# Designing a minibinder against a histidine kinase, edit by edit

The target is a histidine kinase: MIHFAKRIATFFLAAIISIGASAAPDKSTPEQAQAMVKKAVAYMKSHDRDAALAEFSNPKGSFIDRDLYIFVIDLQGKMVAHGALPKIINKQVLEMKDPDDKYLFKDMLAVANGAGSGWVHYKWPNPSSKAIEPKSTFVEKVGDLVIGCGVYN

The starting minibinder is: MAERYVMSVVVDADDSEEVQLAKIRRAGDRAADAFGEDNGIDPDDVAFEPVSSRPEPGRVRYVVVAEVEDAETLDRAWQHLYVLFHLELALE

Backbone model:
């Protein structure tokens, strides 16, 4: 049994080293934003539509993670869910421009209606820094909806 | 204490200056109403003032100053202020 105990201790030390090397990231990553969209797509497919949209729009819900939130637009460019900004829900957003005059929501619909999913880049207010910052948003089409989640660069 | 936030917006150059300013002021009034309701402050304590402009190809760029009587509220909720104003202007 001494060989077994030595093998267990060696494996434990290697596992401790792997865990101990992990540090919390300073900000959310593109992989985390894409994972949040995949989670929201799965949730939309397995729940009542209005219930899913309400959960995405809940600022204390399961689709809020630090600076990550979900938003959803329909194919006509109406905001139908938003995890951070409740007052823009039910508003037409297509003509909104960022500081570089990019039509960010038109670009999202173009990706959704083209490839079905992908990244859109624009500038957006960051509540944590209180500044307008570059943002990268992953979008995915699900039926007649487009689900998005972005990260600040 | 009052606090200021400076924004840059564009409007259609084909509109007269009177129409451009009216659109900015209406968007500001709508944004002030929504912001005040969300933050529990009087909309009259939120103001948007176009202070300068310059022409660009096909459009006019305005500098707009937003003033909120409560500086703590502006610091906490300036993202709402920015998005509400730009969205209301885009809907004009």
């Amino acid at each position: 049994m001494i060989h077994f105990a030595k093998r267990i201790a060696t494996f434990f030390l290697a596992a401790i080293i792997s865990i101990g090397a992990s540090a919390a990231p300073d900000k959310s990553t593109p992989e985390q934003a894409q994972a949040m969209v995949k989670k929201a797509v799965a949730y939309m497919k397995s729940h009542d539509r209005d219930a899913a949209l309400a959960e995405f729009s809940n600022p204390k819900g399961s689709f809020i993670d630090r600076d990550l939130y979900i938003f959803v637009i329909d194919l006509q460019g109406k905001m139908v869910a938003h995890g951070a900004l409740p007052k823009i829900i039910n508003k037409q957003v297509l003509e909104m421009k960022d500081p570089d005059d990019k039509y960010l929501f038109k670009d999202m619909l173009a990706v959704a209606n083209g490839a079905g999913s992908g990244w859109v880049h624009y500038k957006w207010p960051n509540p944590s820094s209180k500044a307008i910052e570059p943002k990268s948003t992953f979008v995915e089409k699900v039926g007649d909806l487009v689900i998005g989640c972005g990260v600040y660069n | 204490m009052a606090e200021r936030y400076v924004m840059s917006v564009v409007v259609d150059a084909d509109d007269s200056e009177e129409v451009q300013l009216a659109k900015i002021r209406r968007a500001g009034d709508r944004a002030a109403d929504a912001f005040g309701e969300d933050n529990g402050i009087d909309p009259d304590d939120v103001a948007f003032e176009p202070v300068s402009s310059r022409p660009e190809p096909g459009r006019v760029r305005y500098v707009v100053v937003a003033e909120v009587e409560d500086a703590e509220t502006l610091d906490r909720a300036w993202q709402h202020l920015y998005v509400l104003f730009h969205l209301e202007l885009a809907l004009e």

All structures and binding effects here are computed estimates that still need experimental confirmation.

## Candidate 1

Q: Is binding preserved, improved or reduced after the binder edit Ala90→Lys?

A: Greatly reduced, the prediction says. Ala90, on the binder's second helix, rests against target Glu95. Lysine might seem a natural partner for that acid, but the variant has no reliable modelled placement. The site may lack room for a long side chain.

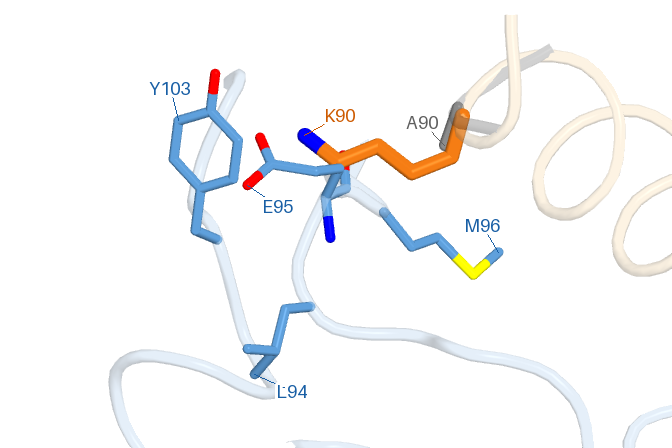
Ala90→Lys laid onto the earlier pose near target Glu95 and Met96, with the old side chain gray, the new one orange and target residues blue. Only one of the repeated predictions is pictured each time, with dashes for its possible hydrogen bonds; the text counts only contacts that most of the models share.

## Candidate 2

Q: How does Arg59→Met/Leu84→Met/Leu91→Phe affect recognition of the target?

A: Predicted recognition suffers badly. Binder Arg59, on strand 3, forms a salt bridge with target Asp101, while the two helix 2 leucines only graze the target. Methionine cannot keep that bridge, but with three edits and no trustworthy pose, the cause stays open.

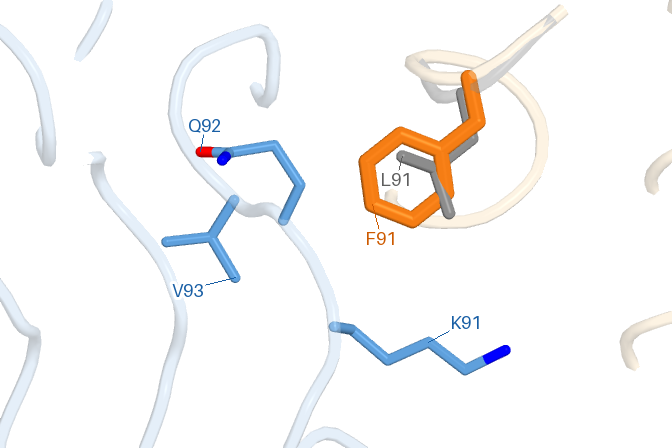
Leu91→Phe laid onto the earlier pose beside target Lys91, Gln92 and Val93.

## Candidate 3

Q: Is Val10→Leu favourable or unfavourable for binding?

A: Strongly favourable in the model, and it becomes the current lead. On strand 1, valine hardly reaches target Lys97 and Asp101, whereas the longer leucine packs against Asp100 and Asp101. The binder shifts, losing the salt bridge from its Glu37 to target Lys87 but forming others, from Asp38 to target Lys91 and from Arg61 to target Asp100. This repositioning may matter more than leucine's own contacts.

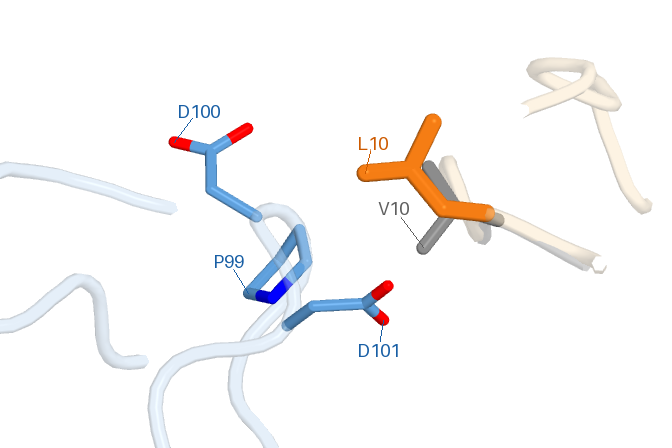
Val10→Leu near target Asp100 and Asp101, with the old binder laid onto the new pose.

## Candidate 4

Q: Does Asp38→Glu improve complementarity at the interface?

A: Yes, predicted binding improves, and the edit is kept. Either acid at this helix 1 position makes a backbone hydrogen bond with target Lys87 and a salt bridge with Lys91. Elsewhere, binder Trp78 gains contact with target Ala131. Glutamate's extra reach may ease the geometry, though the contacts explain little.

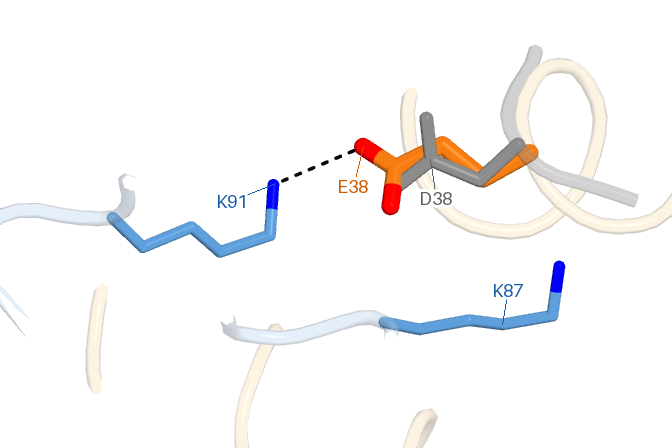
Asp38→Glu near target Lys87 and Lys91, with the old binder laid onto the new pose.

## Candidate 5

Q: True or false: the Gln79→Glu variant is predicted to bind less tightly than the current lead.

A: True, far less tightly. Gln79, on helix 2, lies against target Leu85, Pro125 and Pro127. In the variant the binder moves, leaving glutamate against target Pro99 and near the negative Asp100, and binder Glu38 loses its salt bridge. Charge repulsion in this pose plausibly contributes.

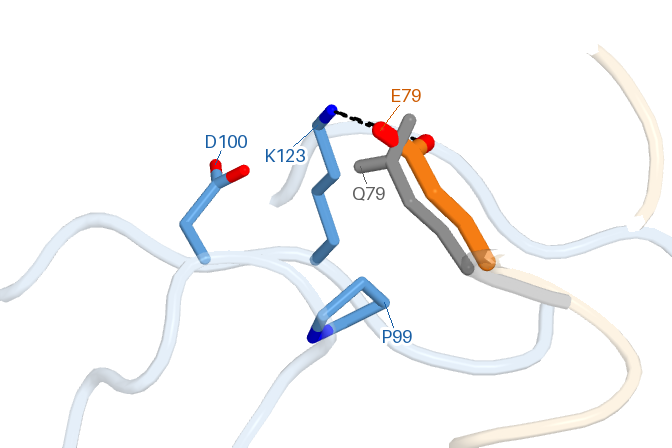
Gln79→Glu near target Pro99, Asp100 and Lys123, with the old binder laid onto the new pose.

## Candidate 6

Q: Is binding preserved, improved or reduced following Ser53→Leu/Trp78→Tyr/Val83→Trp?

A: Computed binding is sharply reduced. Ser53, on strand 2, makes no lasting target contact. On helix 2, Trp78 covers a target patch including Pro125 and Ile132, and Val83 nestles among target Ile88, Met96 and Trp124. The variant finds no convincing placement. Crowding at position 83 is plausible, but the edits cannot be separated.

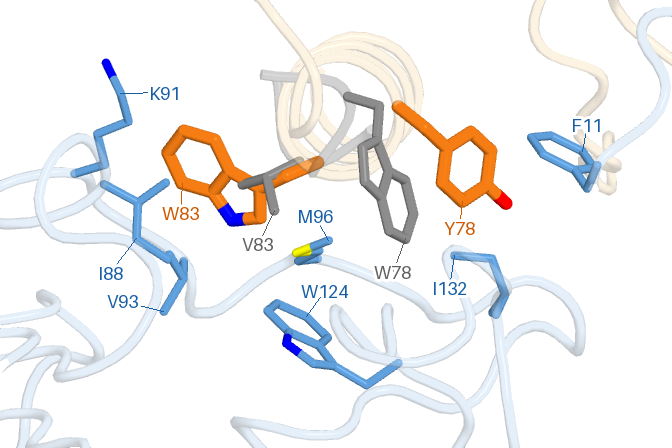
Val83→Trp and Trp78→Tyr laid onto the earlier pose near target Ile88, Met96, Trp124 and Ile132.

## Candidate 7

Q: What does Val9→Met/Arg76→Asn/Gln79→Glu do to recognition of the target?

A: Predicted recognition improves, and all three edits enter the current lead. In a binder loop, Arg76 has no steady partner, but asparagine hydrogen-bonds to the backbone of target Ala84. Glu79 now hydrogen-bonds to target Tyr69 and Trp124 while packing against Leu85 and Trp124. Position 9, on strand 1, only brushes target Pro99 either way. Binder Met7 also gains contact with target Ile132, and binder Asn39 a hydrogen bond to target Lys87.

Gln79→Glu alone fares badly, so its effect appears to depend on its companions, which may help it reach suitable hydrogen-bond donors.

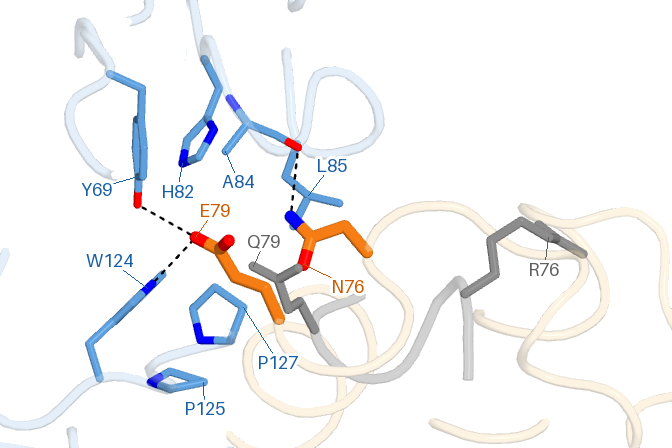
Gln79→Glu and Arg76→Asn with target Tyr69, Ala84, Leu85 and Trp124.

## Candidate 8

Q: Is His86→Asp favourable or unfavourable for binding?

A: Unfavourable, by prediction. On helix 2, aspartate keeps histidine's contact with target Met96 and its hydrogen bond to the Lys97 backbone, but loses Pro99. Binder Tyr82 also loses its hold on target Met96 and Lys123. The ring probably fills this space better than a short acid.

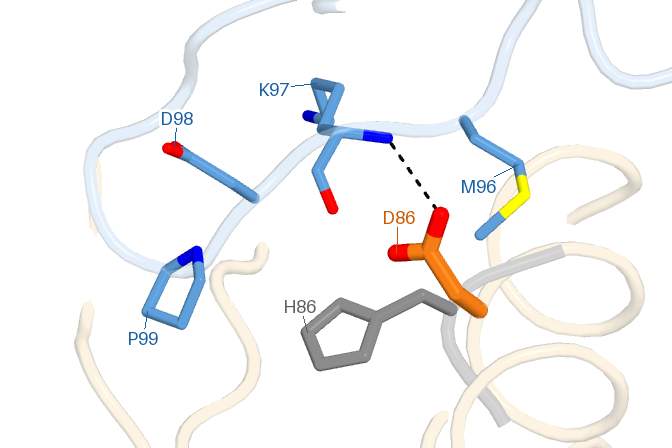
His86→Asp with target Met96, Lys97 and Pro99.

## Candidate 9

Q: Does Leu10→Pro improve the fit to the target?

A: No, modelled binding worsens greatly. Proline touches target Pro99 in place of Asp100 and Asp101, and binder Met7 and Tyr82 lose contacts. Lacking a backbone amide hydrogen, proline may distort strand 1.

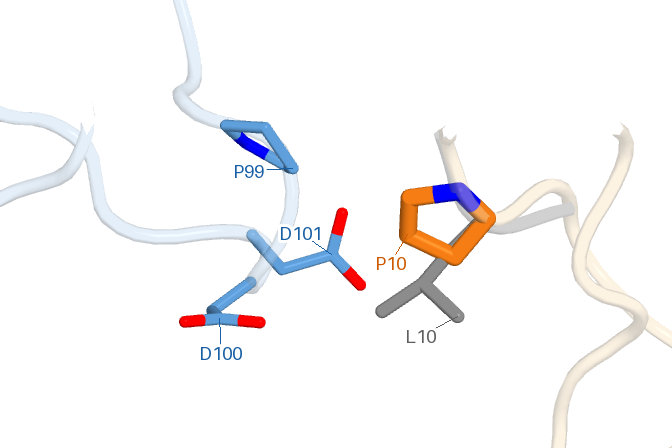
Leu10→Pro with target Pro99, Asp100 and Asp101.

## Candidate 10

Q: True or false: Asn39→Glu/Glu79→His/Leu84→Met weakens predicted binding relative to the current lead.

A: True, by a wide margin. On helix 1, Glu39 turns a hydrogen bond with target Lys87 into a salt bridge, and Met84 meets target Lys91 as leucine does. His79 keeps the hydrogen bond to target Trp124 but drops the one to Tyr69. Binder Tyr82 and His86 lose their bonds to the target backbone. Together, these losses may outweigh the new bridge.

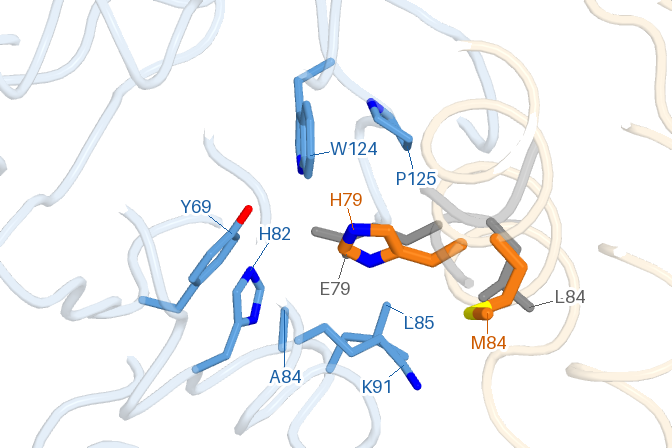
Glu79→His and Leu84→Met with target Tyr69, Lys91 and Trp124.

## Candidate 11

Q: Does Val83→Glu preserve, improve or reduce binding?

A: It severely reduces expected binding. Valine sits among the target's hydrophobic Ile88, Met96 and Trp124, and with glutamate no dependable pose emerges. Burying a charge in that oily patch is probably costly.

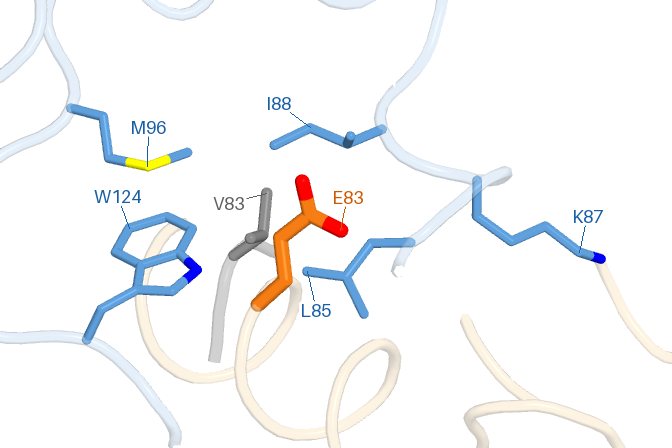
Val83→Glu with target Ile88, Met96 and Trp124.

## Candidate 12

Q: How well does the binder recognise the target after Glu38→Trp?

A: Predicted recognition suffers heavily. Tryptophan leans on target Pro86 and Lys87 but gives up the salt bridge to Lys91, and binder Asn39 loses its hydrogen bond. Bulk seems a poor substitute for negative charge beside these lysines.

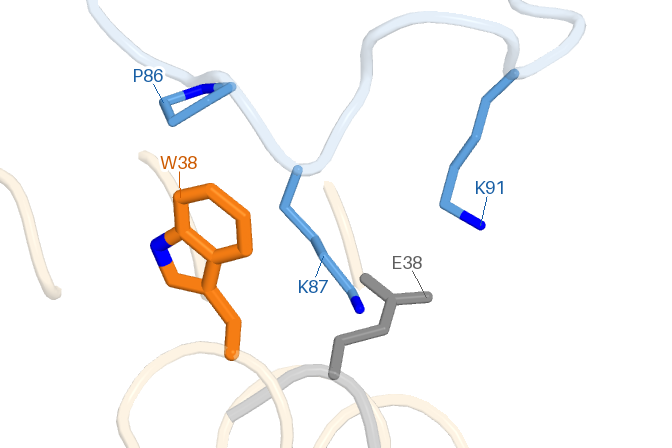
Glu38→Trp with target Pro86, Lys87 and Lys91.

## Candidate 13

Q: Is Met7→Arg favourable or unfavourable for binding?

A: Very unfavourable in the model. Methionine, on strand 1, packs against target Ile132, whereas arginine finds no steady partner. The binder shifts, and its Glu79 loses the hydrogen bond to target Tyr69 and the packing against Trp124. A nonpolar side chain likely suits the isoleucine better.

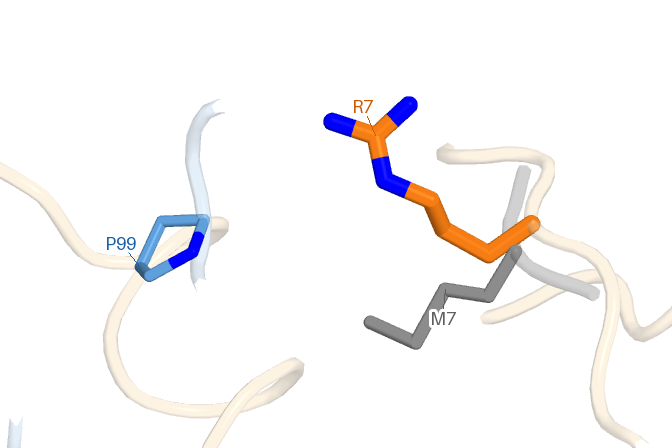
Met7→Arg and target Pro99, with the old binder laid onto the new pose.

## Candidate 14

Q: Does Val6→Ala/Glu79→Lys/Leu87→Lys improve complementarity?

A: No, predicted binding is far worse. Val6, on strand 1, only skims target Ile132, but Glu79 accepts hydrogen bonds that a charged lysine cannot, and Leu87, on helix 2, covers the target's hydrophobic Val93 and Met96. Either lysine could be disruptive, though the variant yields no credible pose to inspect.

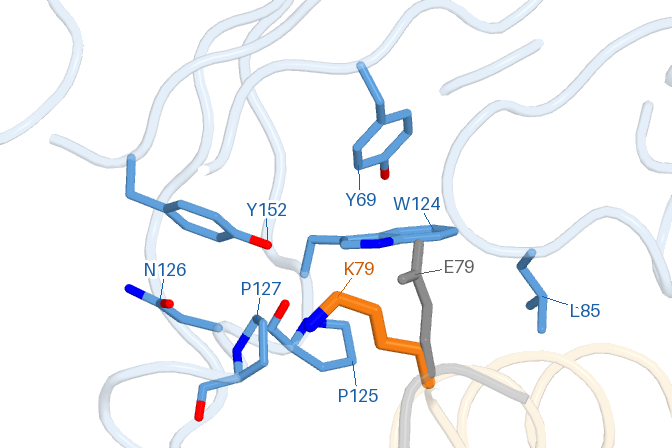
Glu79→Lys laid onto the earlier pose near target Tyr69, Leu85 and Trp124.

## Candidate 15

Q: True or false: the Leu10→Val variant is expected to bind less tightly than the current lead.

A: False; predicted binding is roughly equal, and leucine stays. Valine still touches target Asp101, though not Asp100. Binder Arg59 trades its salt bridge for a hydrogen bond to the backbone of target Asp100. Leucine's advantage in candidate 3 thus seems to depend on context, perhaps because later edits now hold the pose.

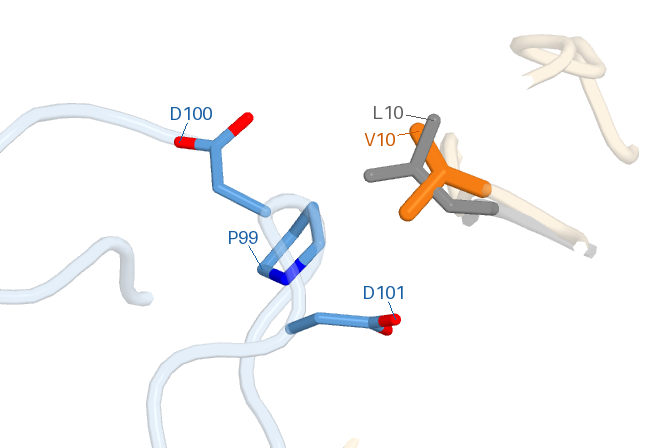
Leu10→Val with target Pro99, Asp100 and Asp101.

## Candidate 16

Q: Is binding preserved, improved or reduced following Leu10→Arg?

A: Preserved, the model suggests, so the current lead stands. Arginine keeps the packing against target Asp100 and Asp101, and adds salt bridges to both and a hydrogen bond to the Asp100 backbone. The cost of stripping water from these charges, or binder Arg59 now lying near target Lys97, may cancel the gain.

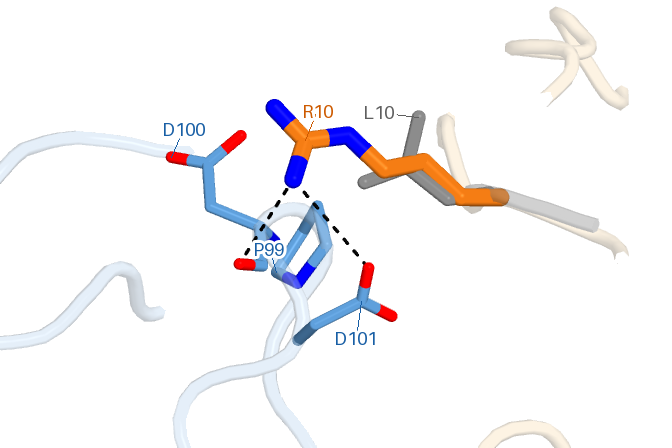
Leu10→Arg with target Pro99, Asp100 and Asp101.

## What this target wants from a binder

The best design overall is candidate 7, which carries Val9→Met/Val10→Leu/Asp38→Glu/Arg76→Asn/Gln79→Glu and is predicted to bind far better than the start.

Its sequence is: MAERYVMSMLVDADDSEEVQLAKIRRAGDRAADAFGEENGIDPDDVAFEPVSSRPEPGRVRYVVVAEVEDAETLDNAWEHLYVLFHLELALE

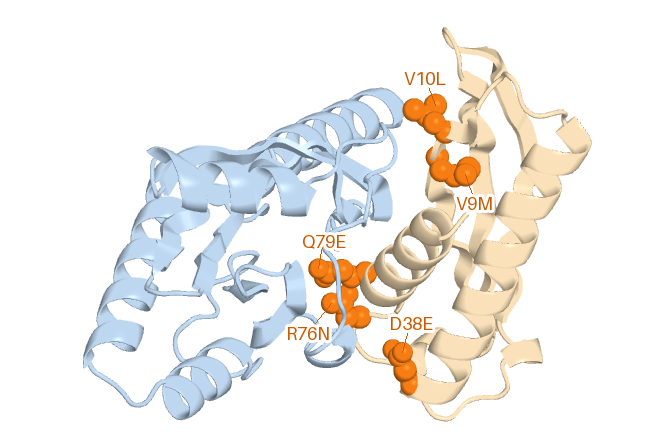
The whole final complex, with the target pale blue, the binder pale orange and side chains that differ from the start as orange spheres.

The predictions favour a hydrophobic face on binder helix 2. Trp78 and Tyr82 cover target Pro125 and Ile132, while the compact Val83 and Leu87 together meet target Ile88, Val93, Met96 and Trp124. Along the same helix, histidine is preferred to aspartate at 86, and alanine to lysine at 90. Met7 adds nonpolar contact from strand 1.

Around this core, the models favour matched polar groups: glutamate at binder position 38 facing target Lys91, and arginines at 59 and 61 facing target Asp101 and Asp100. Binder Asn76 and Glu79 supply hydrogen bonds, but are supported only as a set with Met9. Position 10 accepts leucine, valine or arginine in the best design.

The predictions argue against a charge at binder position 83, arginine at 7, proline at 10 and tryptophan at 38. They also caution that extra salt bridges need not strengthen binding, and that an edit's effect can change with the rest of the sequence.